An arginine on one strand of the target, a YcfA-like protein from Hyphomicrobiales, is the landmark of this site: the starting antibody Fv meets it with both acidic side chains and an aromatic ring.

Target sequence: MATKRDRFISELRAEAEARNLPFRVAYGRGKGGHAMVYVGDRLTTLPSREIDPKTGRKIKKQLGLG

Starting design: VH: EVQLVQSGAEVKKPGESLKISCKGSGYTITDYVIGWVRQMPGKGLEWMGIIFPEDSETRYSPSFQGQVTISADKSITTAYLQWSSLKASDTAMYYCARNLDPTQVVFAYWGQGTLVTVSS VL: DIVMTQTPLSSPVTLGQPASISCRSSQSLVYTDGTIQLSWLQQRPGQPPRLLIYKVSNRASGVPDRFSGSGAGTDFTLKISRVEAEDVGVYYCMQSVQLPFTFGGGTKVEIK

Predicted structure:
Amino acid sequence: MATKRDRFISELRAEAEARNLPFRVAYGRGKGGHAMVYVGDRLTTLPSREIDPKTGRKIKKQLGLG
Amino acid sequence: EVQLVQSGAEVKKPGESLKISCKGSGYTITDYVIGWVRQMPGKGLEWMGIIFPEDSETRYSPSFQGQVTISADKSITTAYLQWSSLKASDTAMYYCARNLDPTQVVFAYWGQGTLVTVSS
Amino acid sequence: DIVMTQTPLSSPVTLGQPASISCRSSQSLVYTDGTIQLSWLQQRPGQPPRLLIYKVSNRASGVPDRFSGSGAGTDFTLKISRVEAEDVGVYYCMQSVQLPFTFGGGTKVEIK
Repeated sequence: MATKRDRFISELRAEAEARNLPFRVAYGRGKGGHAMVYVGDRLTTLPSREIDPKTGRKIKKQLGLG
Repeated sequence: EVQLVQSGAEVKKPGESLKISCKGSGYTITDYVIGWVRQMPGKGLEWMGIIFPEDSETRYSPSFQGQVTISADKSITTAYLQWSSLKASDTAMYYCARNLDPTQVVFAYWGQGTLVTVSS
Repeated sequence: DIVMTQTPLSSPVTLGQPASISCRSSQSLVYTDGTIQLSWLQQRPGQPPRLLIYKVSNRASGVPDRFSGSGAGTDFTLKISRVEAEDVGVYYCMQSVQLPFTFGGGTKVEIK
């Protein structure tokens, strides 16, 4: 089952691909931890599993998608 | 313990090719990042680019795009930096570095450096 | 590119006295989690760079507590409370919030 974070990651990937920007996610050792996302030249962390809309907008803005 | 061991010093002539290496040990490769840094004699540090060894995806600094090739062989936990035709201006110390962990882009592990000297 | 500007270029210091190194970034270094992606590296003569401080103020493993980092916004400071002979070298700040990662120009600490 896709988590809310998995769906948000899919959304970020789609938005990056639409802009022809490279996309990558790196996970830590534990699945419950933070992840690192790269969109083009921008990078930032993703919180564990659940991402509320306000946090999602901040992440997109930092990654140059919003 | 994480270690990065670079290949030995090189003395080359302009126009020659060169490939130097950075071998990691003490960790299992997945989503780690390896970066390459140039330090020209008496100068500061410059990021050249990074590679994600898991799938060899690279990102170059604009100053180095097209000037060098960064590659990796994840089966032996090794990253490479190579030139097809060296110039005298490529004379420098070259370092590799790895991030602290896949979710922290903090370069905590550094190789010992590889001195490349290019002279006629 | 994010420009990192260090001052002073050289910091001659009497043994046992403090040293202070400044770094300014041309734009914000903040991740969405509120952390600031500013690191300090030490390069002793003839040696590779060594991570001292990450995320502004966190000492890396094995770094003595006489090294401390602080800062907010775009202005950051590395302090050495009591300079020792082994602290001679060049110190660099570095940002890792966007590619290409960039360094300050370096500050040479030396004993006078």

Numbering is sequential along each chain, not by an antibody scheme. The heavy chain covers that arginine, target Arg24, and nearby Tyr38, while the light chain follows the target from Asp41 to Thr45 and reaches the helix bearing Gln62. Nothing here has been assayed; the structures and all effects on binding are computed.

## Round 1: Heavy-chain 59 and 103

The bottom line on glutamine in place of heavy-chain Arg59, with asparagine in place of heavy-chain Thr103, is far poorer predicted binding. In the starting design, our first template, the arginine rests on target Pro22 and hydrogen-bonds to the Gly40 backbone, while the threonine lies against target Tyr27, His34 and Ala35. Glutamine has less reach and asparagine lacks threonine's methyl group, but the variant cannot be placed reliably, so either explanation is conjecture.

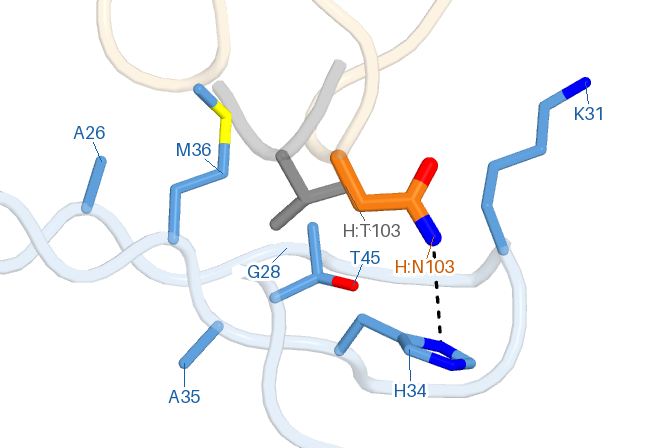
Asparagine in place of heavy-chain Thr103 near target His34, Ala35 and Met36, with the old side chain gray, the new one orange and target residues blue. Throughout, dashed lines are the polar contacts of just the one model drawn; the text counts only contacts that most of the models share.

## Round 2: Heavy-chain 52 and 59

With tryptophan in place of heavy-chain Phe52 and phenylalanine in place of heavy-chain Arg59, the computed verdict is strongly destabilizing for binding. The template's CDR-H2 phenylalanine sits against target Arg24 and Tyr38. Tryptophan keeps an aromatic face there, whereas a phenyl ring cannot supply the arginine's hydrogen bond. No dependable pose emerges to separate the effects.

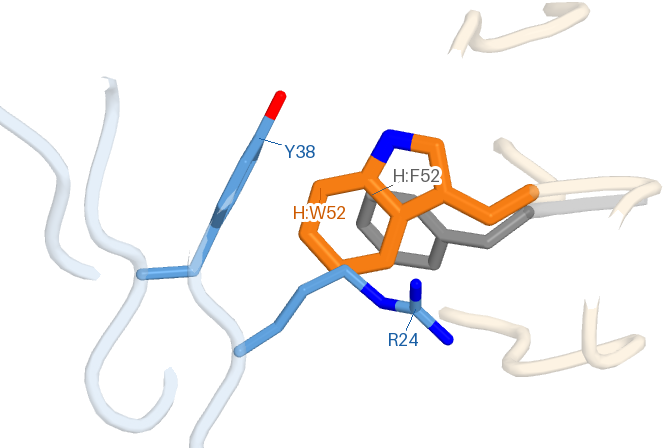
Tryptophan in place of heavy-chain Phe52, overlaid on the earlier pose beside target Arg24 and Tyr38.

## Round 3: Heavy-chain 52, light-chain 101

Valine in place of both heavy-chain Phe52 and light-chain Phe101 appears highly detrimental to predicted binding. The first ring covers target Arg24 and Tyr38, the second target Leu43. Valine is probably too short to fill these spaces, though the variant's position is uncertain.

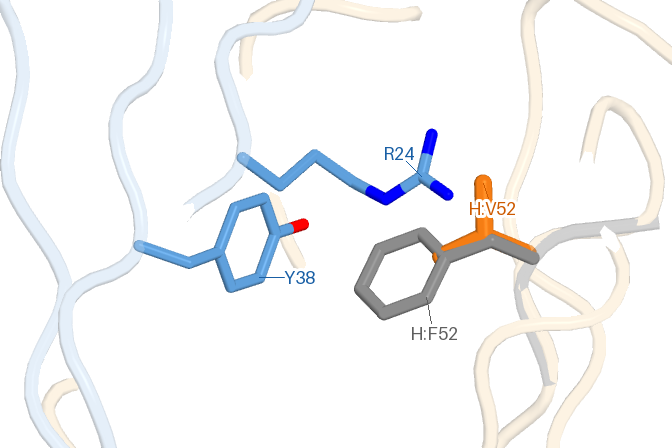
Valine in place of heavy-chain Phe52, overlaid on the earlier pose beside target Arg24 and Tyr38.

## Round 4: Heavy-chain 104, light-chain 31

The variant with threonine in place of heavy-chain Gln104 and leucine in place of light-chain Tyr31 shows improved predicted binding and becomes the template. The CDR-L1 tyrosine spreads over target Met36, Leu43, Thr44 and Thr45; leucine keeps only Thr44. The glutamine grazes target Met36, and its replacement has no lasting contact. Meanwhile heavy-chain Thr103 trades target His34 for Met36, so the smaller residues may let CDR-H3 settle onto the methionine.

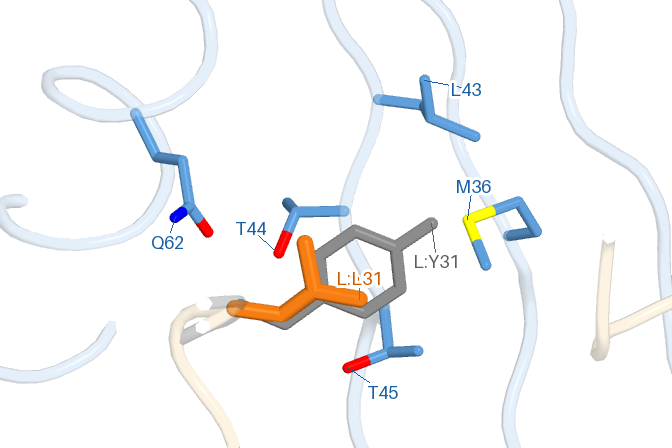
Leucine in place of light-chain Tyr31, with target Met36, Leu43, Thr44 and Thr45.

## Round 5: Heavy-chain 54, light-chain 31

Arginine in place of heavy-chain Glu54, with tyrosine back in place of light-chain Leu31, comes down to poorer predicted binding. The glutamate has no stable target partner, and the leucine lies on target Thr44. Restoring the ring may undo the previous gain, but the complex is poorly defined and the charge reversal could also matter.

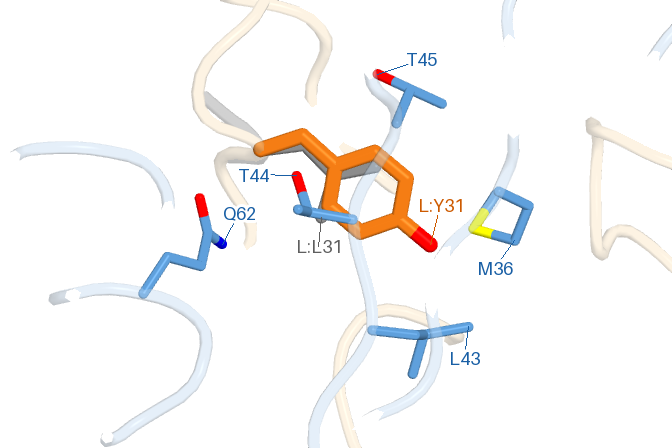
Tyrosine in place of light-chain Leu31, with target Met36 and Thr44.

## Round 6: Light-chain 30 and 31

For leucine in place of light-chain Val30 and isoleucine in place of light-chain Leu31, the verdict is neutral for predicted binding, and the template stays. Position 30 loses its backbone hydrogen bond to target Gln62. The isoleucine, however, touches both target Thr44 and Gln62, and light-chain Thr32 gains a hydrogen bond to the target Thr45 backbone. These changes plausibly cancel.

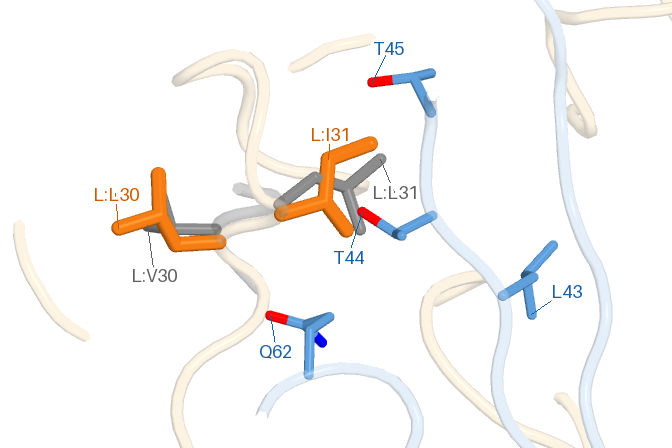
Leucine and isoleucine in place of light-chain Val30 and Leu31, near target Thr44 and Gln62.

## Round 7: Heavy-chain 52 and 105

Tryptophan in place of heavy-chain Phe52, together with proline in place of heavy-chain Val105, appears beneficial to predicted binding, and both enter the template. The partners are unchanged: target Arg24 and Tyr38 for position 52, target Met36 and Leu43 for 105. The indole may cover the arginine more fully, and proline may stiffen CDR-H3. Since tryptophan is acceptable here, suspicion for round 2 shifts to the replacement of heavy-chain Arg59.

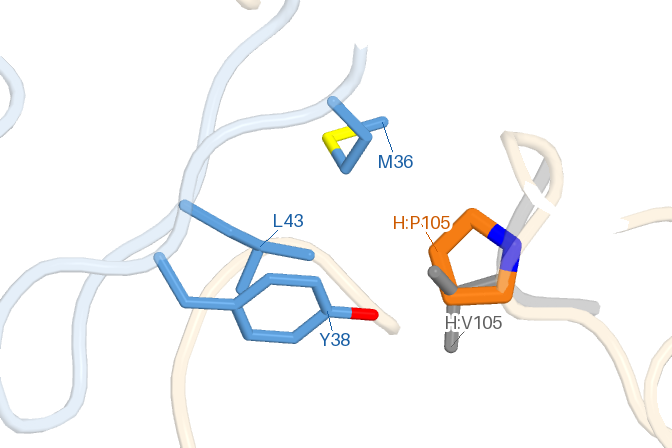
Proline in place of heavy-chain Val105, with target Met36, Tyr38 and Leu43.

## Round 8: Heavy-chain 52 and 55

The variant with serine in place of heavy-chain Trp52 and proline in place of heavy-chain Asp55 shows sharply reduced binding in the prediction. It has no trustworthy pose, but the chemistry suggests a cause: target Arg24 is deprived of an aromatic face and a salt bridge at once.

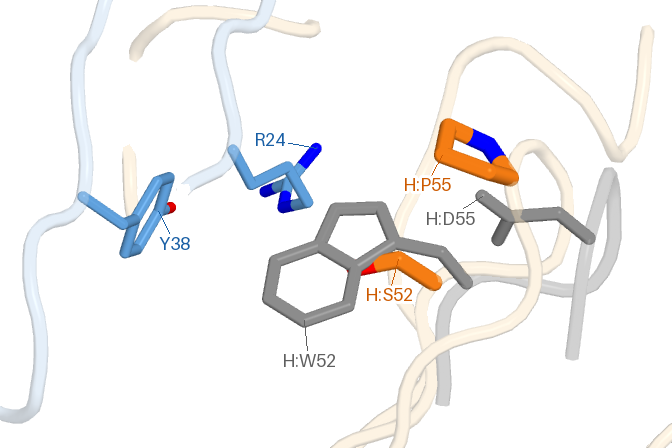
Serine and proline in place of heavy-chain Trp52 and Asp55, beside target Arg24 and Tyr38.

## Round 9: Light-chain 96 and 97

The net result of threonine in place of light-chain Ser96 and serine in place of light-chain Val97 is poorer predicted binding. Both CDR-L3 positions only brush target Leu43, before and after. Elsewhere, heavy-chain Thr103 leaves target Ala35 and Met36, and heavy-chain Pro105 also leaves that methionine. This may outweigh new packing against target Arg24 and Arg42.

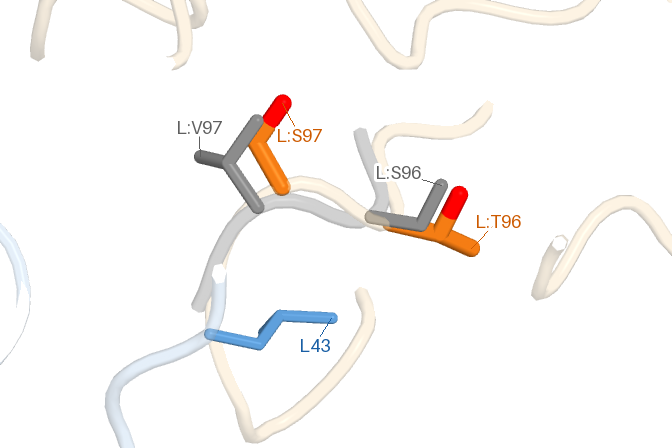
Threonine and serine in place of light-chain Ser96 and Val97, near target Leu43.

## Round 10: Heavy-chain 52, light-chain 97

Phenylalanine in place of heavy-chain Trp52, with serine in place of light-chain Val97, is judged strongly destabilizing for modelled binding. The smaller ring still meets target Arg24 and Tyr38, and serine still skims target Leu43, losing only a faint touch on Arg42. Reduced aromatic surface may contribute, but the contacts do not explain so large a drop.

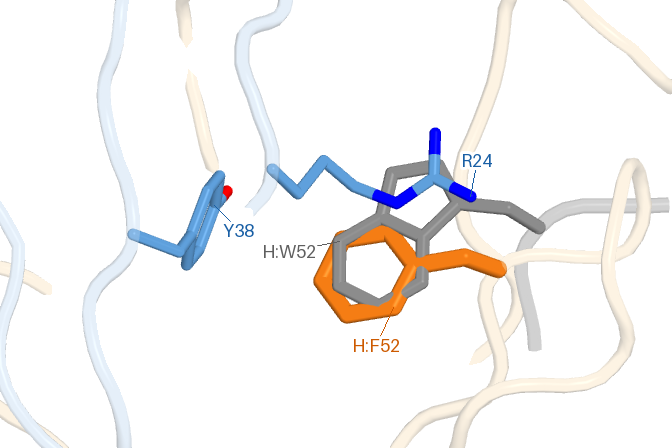
Phenylalanine in place of heavy-chain Trp52, beside target Arg24 and Tyr38.

## Round 11: Heavy-chain 52, light-chain 101

Methionine in place of heavy-chain Trp52, with valine in place of light-chain Phe101, appears very damaging to predicted binding. As in round 3, the rings over target Arg24, Tyr38 and Leu43 go together and no clear pose remains. Hydrophobic character alone seems insufficient for at least one of these positions.

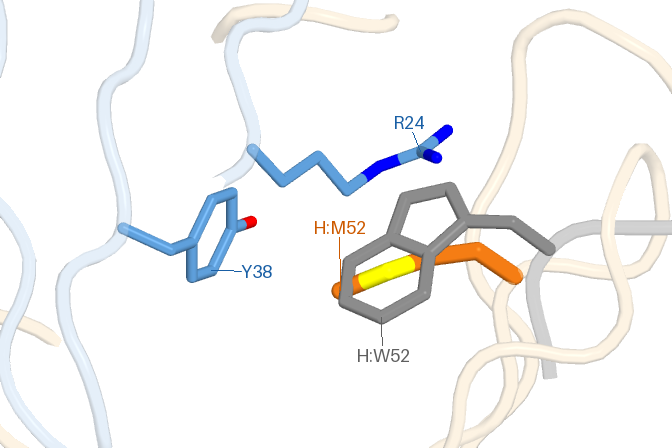
Methionine in place of heavy-chain Trp52, beside target Arg24 and Tyr38.

## Round 12: Heavy-chain 55, light-chain 33

The variant with proline in place of heavy-chain Asp55 and tyrosine in place of light-chain Asp33 shows reduced predicted binding. Proline contacts target Arg24 and offers it a backbone hydrogen bond, but the salt bridge is gone. Tyrosine gives up the hydrogen bond to target Thr45 and reaches Pro47, Thr55 and Ile59 instead. Light-chain Thr32 gains a hydrogen bond but loses helix packing, and heavy-chain Pro105 leaves target Leu43. The new contacts apparently do not repay these losses.

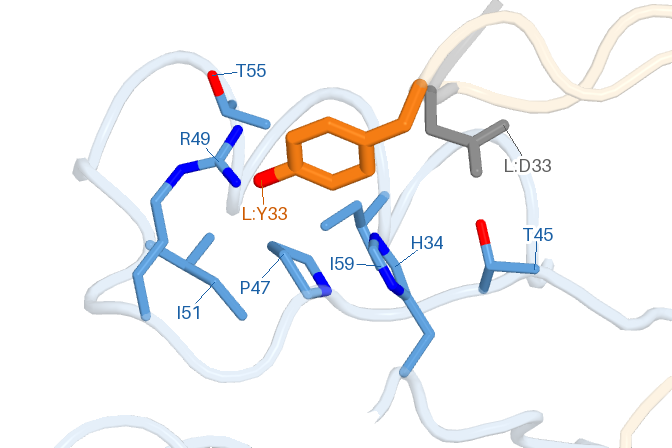
Tyrosine in place of light-chain Asp33, with target Thr45, Pro47, Thr55 and Ile59.

## Round 13: Heavy-chain 57, light-chain 97

The bottom line on lysine in place of heavy-chain Glu57 and leucine in place of light-chain Val97 is much poorer predicted binding. The glutamate's salt bridge to target Arg24 disappears, and lysine, probably repelled, finds no steady partner. Leucine remains marginal, while light-chain Thr32 loses its backbone hydrogen bond to target Thr44. A new salt bridge from heavy-chain Arg59 to target Asp41 seems too little compensation.

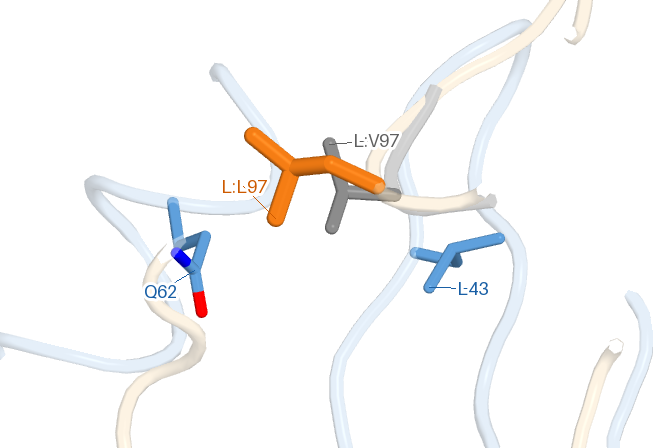
Leucine in place of light-chain Val97, near target Leu43 and Gln62.

## Round 14: Heavy-chain 52, light-chain 31

With phenylalanine in place of both heavy-chain Trp52 and light-chain Leu31, the computed verdict is destabilizing for binding. Position 52 keeps its partners, and position 31 regains the footprint tyrosine had across target Met36, Leu43, Thr44 and Thr45. Heavy-chain Asp31 gains contacts, but heavy-chain Thr103 loses packing on target Tyr27 and light-chain Asp33 on target Thr45. Either mutation could be responsible, since each returns to chemistry the template has left behind.

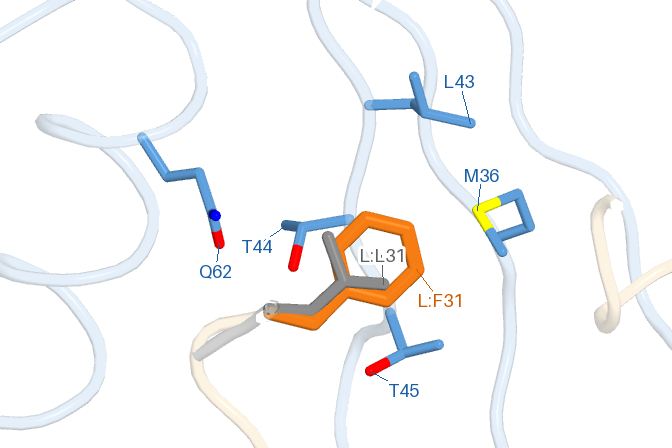
Phenylalanine in place of light-chain Leu31, with target Met36, Leu43, Thr44 and Thr45.

## Round 15: Heavy-chain 33, light-chain 60

Phenylalanine in place of both heavy-chain Val33 and light-chain Ala60 appears beneficial to predicted binding, and this becomes the template. Neither original residue holds the target; the new heavy-chain ring just grazes target Tyr38, and the light-chain ring makes no lasting contact. Heavy-chain Thr103 leaves target Tyr27, but heavy-chain Thr30 gains a backbone hydrogen bond to target Arg29, and heavy-chain Asp31 meets target Ala26 and hydrogen-bonds to the Tyr27 backbone. The benefit may be indirect, through the seating of CDR-H1.

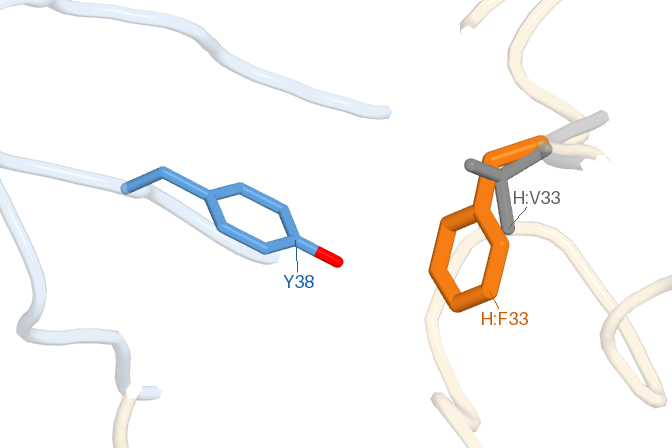
Phenylalanine in place of heavy-chain Val33, near target Tyr38.

## Round 16: Heavy-chain 104, light-chain 97

The variant with asparagine in place of heavy-chain Thr104 and serine in place of light-chain Val97 shows essentially unchanged predicted binding and is not kept. Both positions stay peripheral, although heavy-chain Pro105 and light-chain Phe101 lose their packing on target Leu43. Serine being tolerated here hints that its companion mutations matter more in rounds 9 and 10, though the template differs.

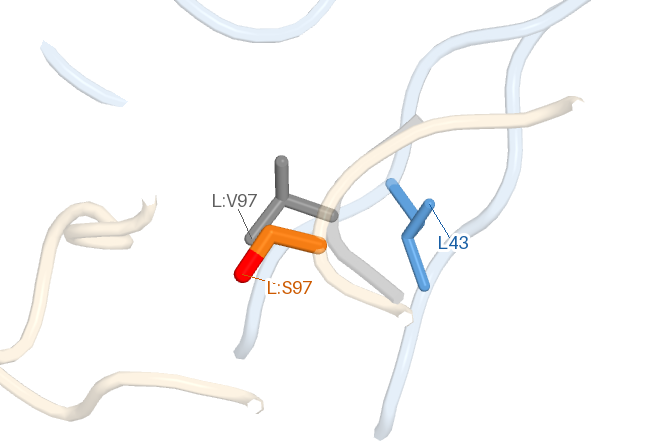
Serine in place of light-chain Val97, near target Leu43.

## Round 17: Heavy-chain 31 and 55

Glutamate in place of both heavy-chain Asp31 and heavy-chain Asp55 leaves predicted binding about the same, so the template stands. The longer acid at 55 preserves the salt bridge to target Arg24. Position 31 lets go of target Ala26 and Tyr27, its neighbours release target Arg29, and heavy-chain Arg59 leaves target Pro22. Those contacts may be dispensable, or offset by light-chain Leu31 reaching target Met36.

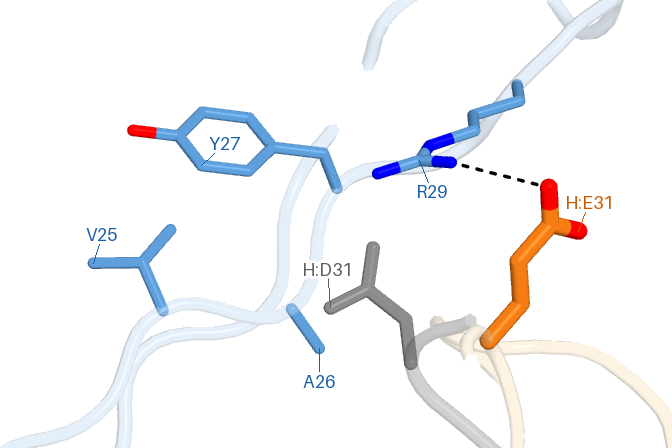
Glutamate in place of heavy-chain Asp31, with target Ala26, Tyr27 and Arg29.

## What the target wants

The best design is the round 15 template, predicted to bind far better than the start. It carries heavy-chain Phe33, Trp52, Thr104 and Pro105, and light-chain Leu31 and Phe60. These arrive in pairs, so none earns sole credit.

Final design: VH: EVQLVQSGAEVKKPGESLKISCKGSGYTITDYFIGWVRQMPGKGLEWMGIIWPEDSETRYSPSFQGQVTISADKSITTAYLQWSSLKASDTAMYYCARNLDPTTPVFAYWGQGTLVTVSS VL: DIVMTQTPLSSPVTLGQPASISCRSSQSLVLTDGTIQLSWLQQRPGQPPRLLIYKVSNRFSGVPDRFSGSGAGTDFTLKISRVEAEDVGVYYCMQSVQLPFTFGGGTKVEIK

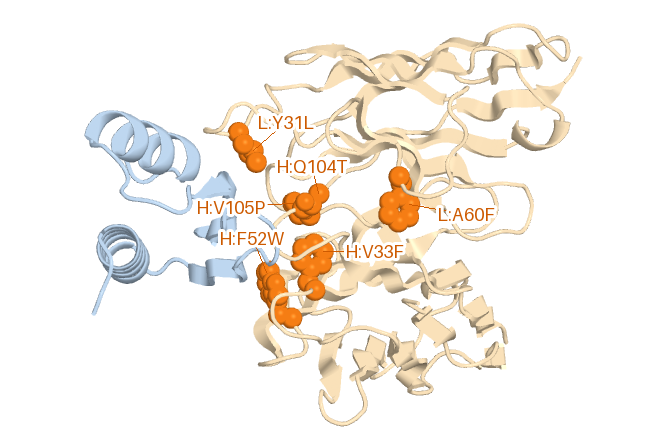
The final complex, with the target pale blue, the binder pale orange and side chains that differ from the start as orange spheres.

Around target Arg24 and Tyr38, the predictions favor a broad aromatic at heavy-chain 52, preferably tryptophan, with acids at heavy-chain 55 and 57; either acid seems to serve at 55. They also favor keeping heavy-chain Arg59.

Over target Met36 and Leu43, they favor compact heavy-chain Thr103 and Pro105 alongside the ring of light-chain Phe101. Target Thr44, Thr45 and Gln62 are best met by leucine or perhaps isoleucine at light-chain 31, followed by the hydrogen-bonding light-chain Thr32 and Asp33. Light-chain Leu99 pairs its backbone with that of target Asp41.

The changes to avoid, each seen only alongside another mutation, are non-aromatic residues at heavy-chain 52 or light-chain 101, loss or reversal of the negative charge facing target Arg24, and rings at light-chain 31 or 33. Those rings touch more of the target, yet the variants carrying them are predicted to bind less well.